Biochemist: Which surface of the target does this binder cover? The target is a PadR family transcriptional regulator from an unclassified Phenylobacterium, possibly just one domain of it, and we start from an 80-residue minibinder.

Target: MPEAIEIQLKKGALELCVLALLSHQDSYAYEIASRLADAIGMGEGTIYPLMRRLQGDGLVETYLVESPSGPPRKYYRLSESGRKTFEGQKDAWTSFSGAVDQIVFGGAE

Starting binder: SSREAERIARAYGEREPEFREAAQALIAVLRAQREGRSREEMRRLLDRAEGYLSLAGFESDDVAVYEFMARLLRRLKAEQ

Co-folded model of the target and the binder:
Amino acid sequence: MPEAIEIQLKKGALELCVLALLSHQDSYAYEIASRLADAIGMGEGTIYPLMRRLQGDGLVETYLVESPSGPPRKYYRLSESGRKTFEGQKDAWTSFSGAVDQIVFGGAE
Amino acid sequence: SSREAERIARAYGEREPEFREAAQALIAVLRAQREGRSREEMRRLLDRAEGYLSLAGFESDDVAVYEFMARLLRRLKAEQ
């Protein structure tokens, strides 16, 4: 029960978190999954369906980076549309979370 | 333990074809660690395992196998 509620809250912010990470630097799915597991406790295997959806929606683009030690890595970067979506989601989150916090923790005044 | 982790990784690689190369790469890391191989060789083997695991994540819906291997890889990287 508490775990299921926590997962629902995390899912609501997961796309925003991925777009935010990519806004700072291009990255690949394993690295993104590792960072989200560390930061918010999301299961590492859940990242791959999300990345497929973001690519299908045109929010991210991919390119291959060769590795001398193993197979090439598929890197993601924000598309122009993805960057606009990130900024909009970031603004919406700021307004929503502020309103929620005011209700949950704020006084009548 | 290192040998138990190798046994489990091998079993997953035999059961799930998409994870075969990732399992083999992780087993190579585990064996190299037990043999006291150089830091440079360990880094190369870890990088290779990471690459194959990332490919397996795209090819398979088996979240549990992916998460086992991802956690093992992160632990091995931290031990270096």

Structural biologist: It covers a helical patch around the target's Y30, E44 and Y48, the strand carrying R73, K74 and Y76, and the loop from S67 to P71. The binder meets them with its third and fourth helices. All structures and binding effects here come from prediction, with no laboratory measurement behind them. Each round substitutes binder residues in the parent, the best design so far.

Biochemist: For the first round, true or false: D61E strengthens binding.

Structural biologist: False; predicted binding is essentially unchanged. D61 sits in a binder loop and only grazes the target's R52. Glutamate offers the same charge with more reach, but gets no better grip.

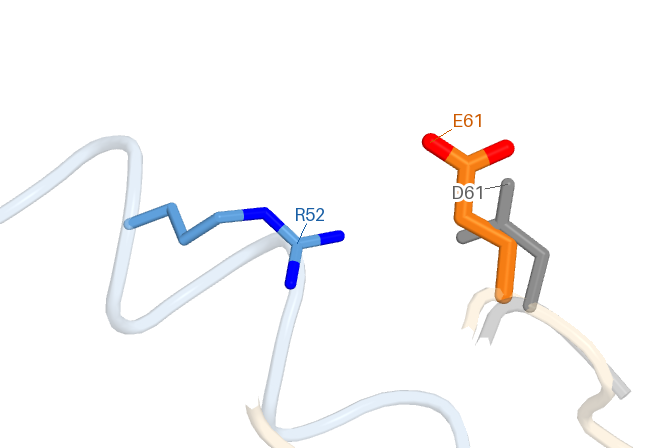
D61E beside the target's R52, with the old side chain gray, the new one orange and target residues blue. Only one of the repeated predictions is pictured each time, with dashes for its possible hydrogen bonds; the description keeps to bonds found in a majority of the models.

Biochemist: Is S54T bad news for binding?

Structural biologist: Yes, predicted binding suffers badly. S54, on the binder's third helix, lightly brushes the target's Y30 and Y48, and with threonine there is no reliable docked structure. Perhaps a methyl branch so close to the backbone fits poorly beside those rings.

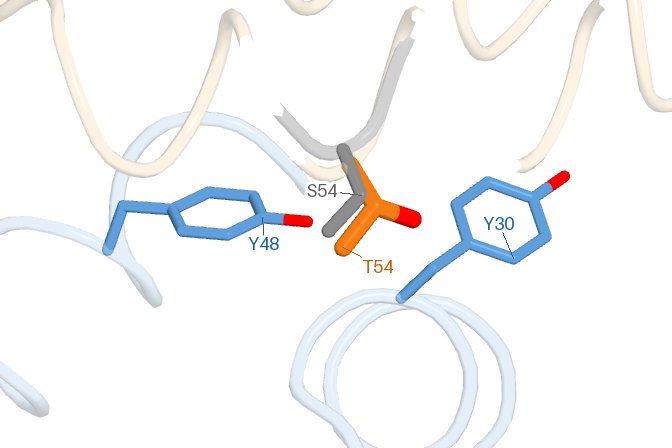
S54T with the target's Y30 and Y48.

Biochemist: Is the E50P+F58E version a better binder than the parent?

Structural biologist: No, it is predicted to be far poorer, with no convincing placement on the target. In the parent's third helix, E50 hydrogen-bonds to the target's Y28, rests against Y28 and Y30, and forms a salt bridge with R73. F58 lies against the target's Y48, K74 and Y76. Proline removes an acid and tends to disrupt helices, but this round cannot divide the blame.

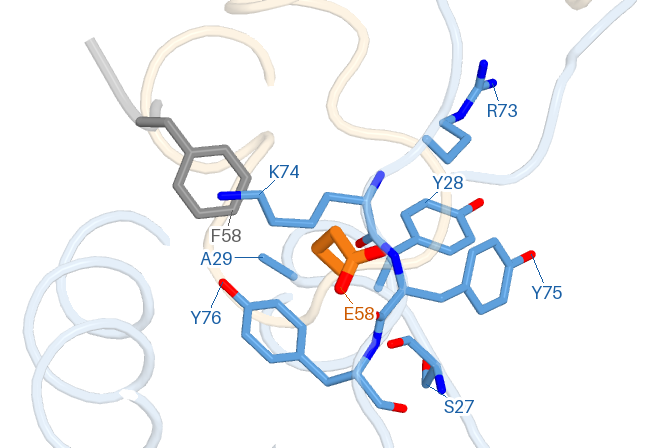
F58E, laid onto the parent's pose, near the target's Y28, R73, K74 and Y76.

Biochemist: Does E50M+Y52M strengthen the binder's hold?

Structural biologist: No, modelled binding gets much weaker and the docking becomes uncertain. Methionine cannot replace E50's salt bridge, and the binder also gives up the Y52 ring that leans on the target's P71. Either loss could matter.

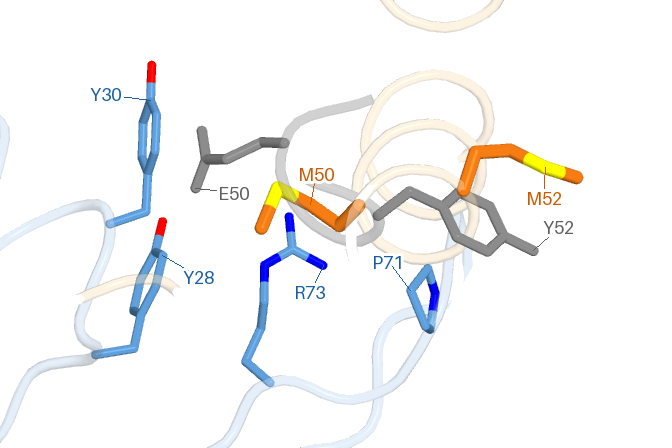
E50M+Y52M, laid onto the parent's pose, with the target's Y28, Y30, P71 and R73.

Biochemist: True or false: E50W improves binding.

Structural biologist: False; predicted binding falls sharply, and no pose is dependable. Tryptophan might seem a match for the target's Y28 and Y30, but it is bulky and has no charge to offer R73. This time the loss belongs to position 50 alone.

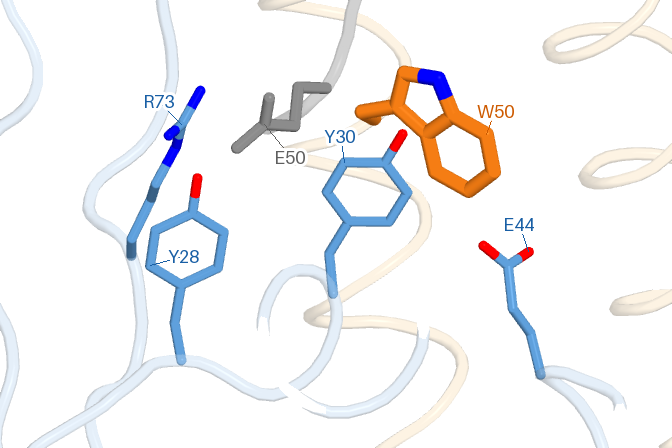
E50W among the target's Y28, Y30, E44 and R73.

Biochemist: Does E50Q spell trouble?

Structural biologist: Yes, binding is expected to suffer, again without a trustworthy pose, though less than with tryptophan. Glutamine keeps roughly glutamate's shape and can still hydrogen-bond. That points to the negative charge, paired with the target's R73, as an important part of E50's contribution.

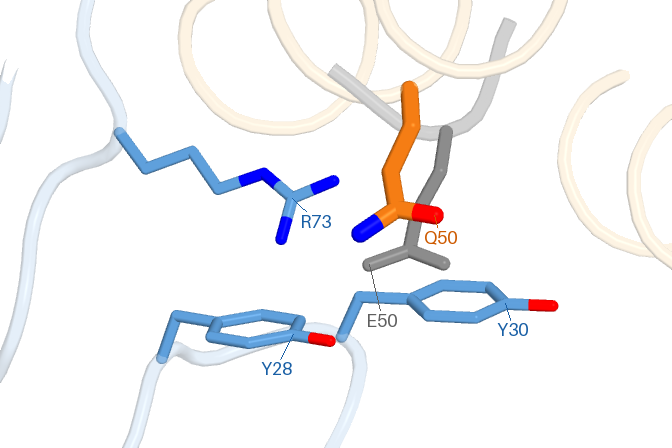
E50Q with the target's Y28, Y30 and R73.

Biochemist: Would R44K make a better binder than the parent?

Structural biologist: No, they are predicted to be on par. The binder's R44, on the third helix, just skims S69 in the target's loop. Lysine keeps both the positive charge and that marginal contact.

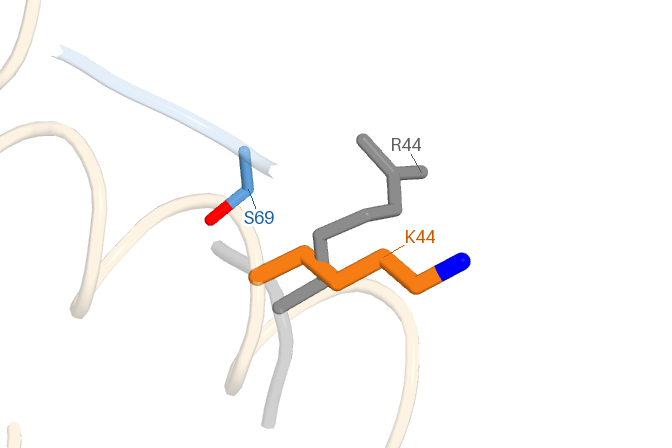
R44K near the target's S69.

Biochemist: Does R44H+F58W tighten the hold on the target?

Structural biologist: No, computed binding stays roughly where it was. Histidine settles more firmly against the target's S69. Tryptophan keeps F58's contact with the target's K74 but trades Y48 and Y76 for L64. The binder's E67 also ends up near the target's E44, a like charge. Gains and losses may cancel.

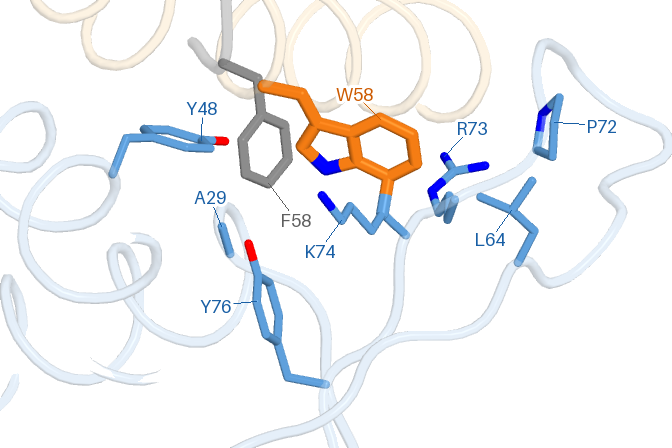
F58W with the target's Y48, L64, K74 and Y76.

Biochemist: True or false: E50L+S54A strengthens binding.

Structural biologist: False; predicted binding is much weaker, with no clear docking arrangement. Leucine forfeits E50's polar links to the target's Y28 and R73, while alanine removes a hydroxyl near Y30 and Y48. Losing the acid could be enough, so this says little about alanine itself.

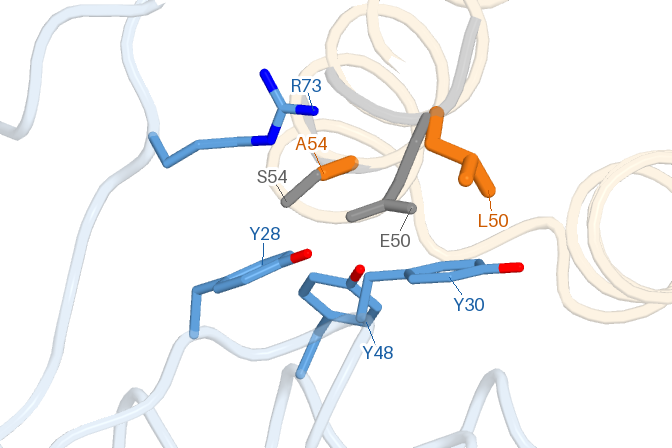
E50L+S54A, laid onto the parent's pose, with the target's Y28, Y30, Y48 and R73.

Biochemist: Is E50Y bad news?

Structural biologist: Yes, modelled binding declines, and the binder's position is uncertain. Tyrosine can pack and hydrogen-bond, but like every other replacement for E50 it lacks a negative charge for the target's R73. Why it costs less than tryptophan is unclear.

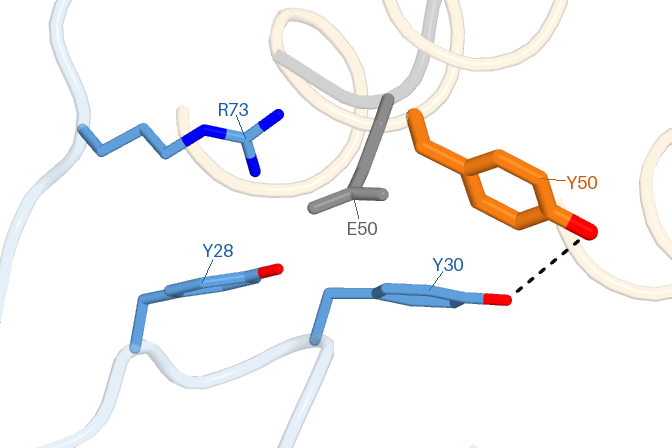
E50Y beside the target's Y28, Y30 and R73.

Biochemist: How does F58E+E67D compare with the parent?

Structural biologist: It is predicted to be a far better binder, and becomes the new parent. E58 keeps phenylalanine's packing against the target's Y48, K74 and Y76. It adds a salt bridge to K74, a hydrogen bond to Y76 and a backbone hydrogen bond with the target's R52. On the binder's fourth helix, the shorter D67 retains the hydrogen bond to the target's G45 backbone but stops packing on G43.

The new polar contacts are a plausible explanation, although neither substitution is tried alone. The result also suggests that proline was the problem in E50P+F58E.

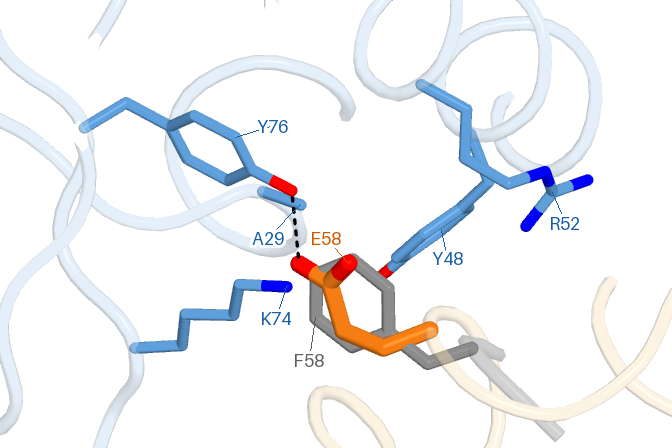
F58E with the target's Y48, R52, K74 and Y76.

Biochemist: Does A64E strengthen the hold of this new parent?

Structural biologist: No, predicted binding stays about level. Position 64 is on the binder's fourth helix, and neither alanine nor glutamate makes lasting contact with the target, so the added charge has no partner there.

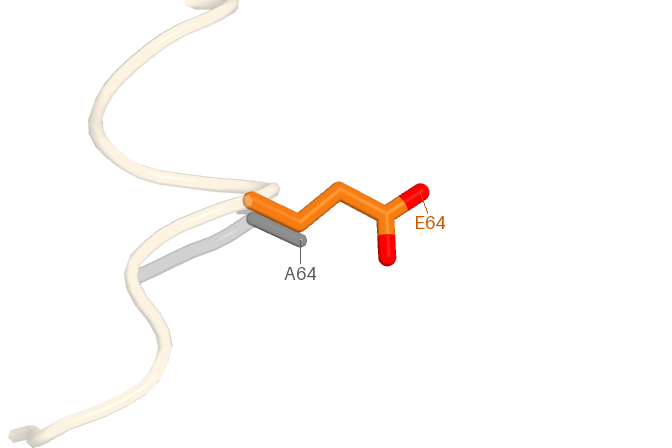
A64E, with no target residue close enough to be drawn.

Biochemist: True or false: S54D strengthens binding.

Structural biologist: True, predicted binding improves, and S54D is carried forward with F58E+E67D. Serine makes only glancing contact with the target's Y28, A29, Y30 and Y48. Aspartate packs against Y30 and hydrogen-bonds to both the Y30 backbone and Y48. Its short carboxylate side chain seems well placed to accept bonds that serine does not make.

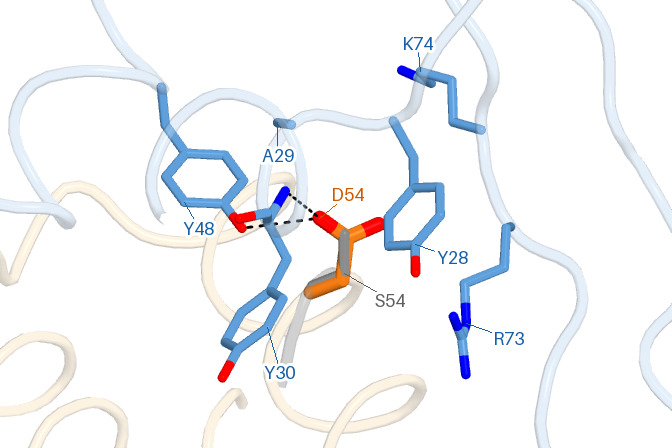
S54D with the target's Y28, A29, Y30 and Y48.

Biochemist: Does L55Q hurt binding?

Structural biologist: No, the prediction is neutral, so the parent keeps leucine. Both side chains rest on the target's P71 from the binder's third helix. Apparently that contact does not need a strictly hydrophobic partner.

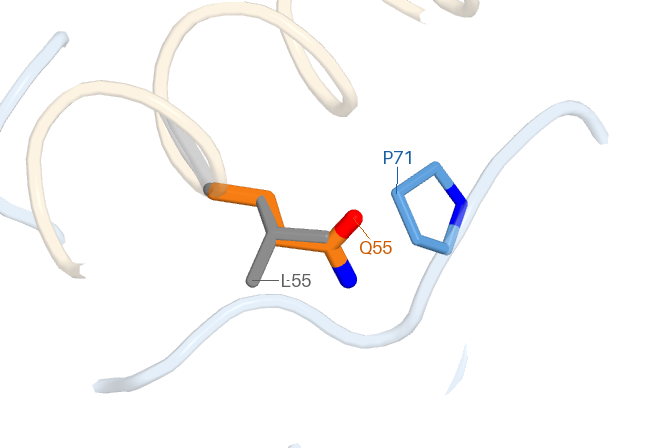
L55Q against the target's P71.

Biochemist: Is D54M+E58I a better binder than the parent?

Structural biologist: No, it is predicted to be much poorer and has no credible pose. Hydrophobic side chains cannot supply D54's hydrogen bonds to the target's Y30 and Y48, or E58's polar links to K74 and Y76. Both acids go at once, so their separate costs are unknown.

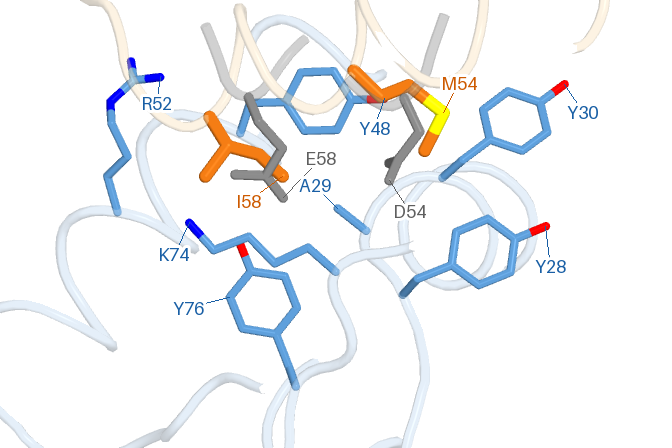
D54M+E58I with the target's Y30, Y48, R52, K74 and Y76.

Biochemist: Does D47Y give a stronger hold?

Structural biologist: No, expected binding hardly moves. D47, on the binder's third helix, hydrogen-bonds to the target's S69 and forms a salt bridge with R73. Tyrosine gives those up, keeps the backbone hydrogen bond with R73, and packs on the target's S67, P68 and R73. The binder's Y52 gains contact with the target's G70, while the binder's R48 loses its hydrogen bond to the S69 backbone. New packing may make up for the lost polar bonds.

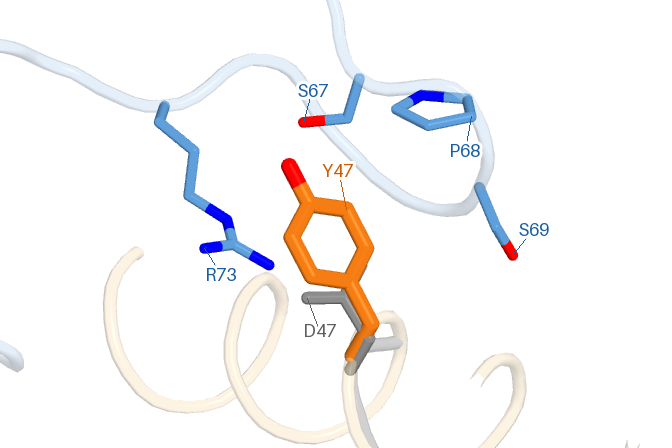
D47Y with the target's S67, P68, S69 and R73.

Biochemist: True or false: D54I improves binding.

Structural biologist: False; predicted binding drops steeply. Isoleucine packs on the target's Y28, Y30 and R73 but loses the hydrogen bonds to Y30 and Y48. The binder's E50 also shifts its packing from Y28 to R73. Here packing seems a poor replacement for polar bonds, and isoleucine, like threonine, branches close to the backbone.

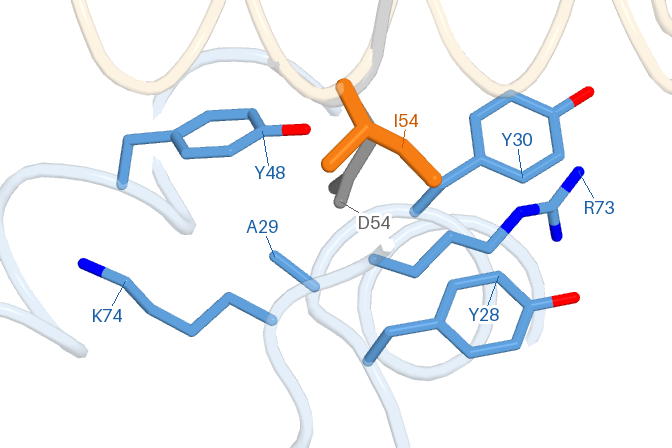
D54I with the target's Y28, Y30, Y48 and R73.

Biochemist: Which design comes out best overall?

Structural biologist: The one carrying S54D+F58E+E67D. It has a confidently modelled interface and is predicted to bind far better than the starting design.

Final binder: SSREAERIARAYGEREPEFREAAQALIAVLRAQREGRSREEMRRLLDRAEGYLDLAGEESDDVAVYDFMARLLRRLKAEQ

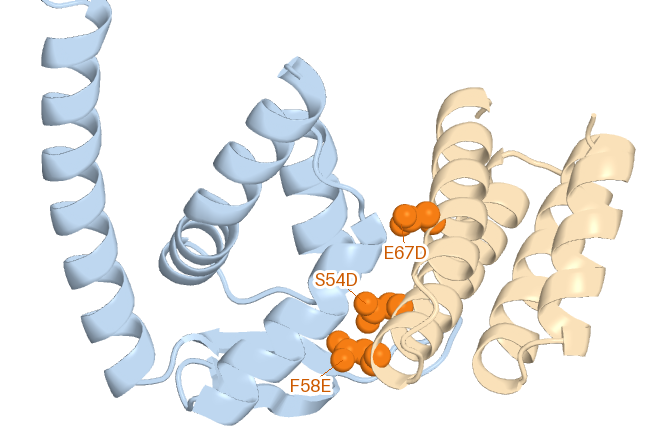
The whole final complex, with the target pale blue, the binder pale orange and side chains that differ from the start as orange spheres.

Biochemist: So what does this target want from a binder?

Structural biologist: The predictions favor a row of acids along the binder's third helix: glutamate at 50 for the target's Y28 and R73, aspartate at 54 for the Y30 backbone and Y48, and glutamate at 58 for K74 and Y76. The evidence for E58 is less direct, since it arrives with D67, which bonds to the target's G45 backbone but sits near the like-charged E44.

Around that row, the binder's L53 and L73 pack on the target's Y30, its V63 on G45, and its Y66 on E44, G45 and Y48. The binder's R74 pairs with the target's D38 and E44. None of these is varied, so their importance is inferred from contacts alone. Binder positions 44, 47, 55, 61 and 64 tolerate the substitutions tried without a predicted gain.

The predictions argue against removing the charge at 50, placing threonine or isoleucine at 54, or making 54 and 58 hydrophobic together. Although this surface is rich in tyrosines, the models favor meeting its central patch with carboxylates that both pack against the rings and bond to nearby donors and positive charges.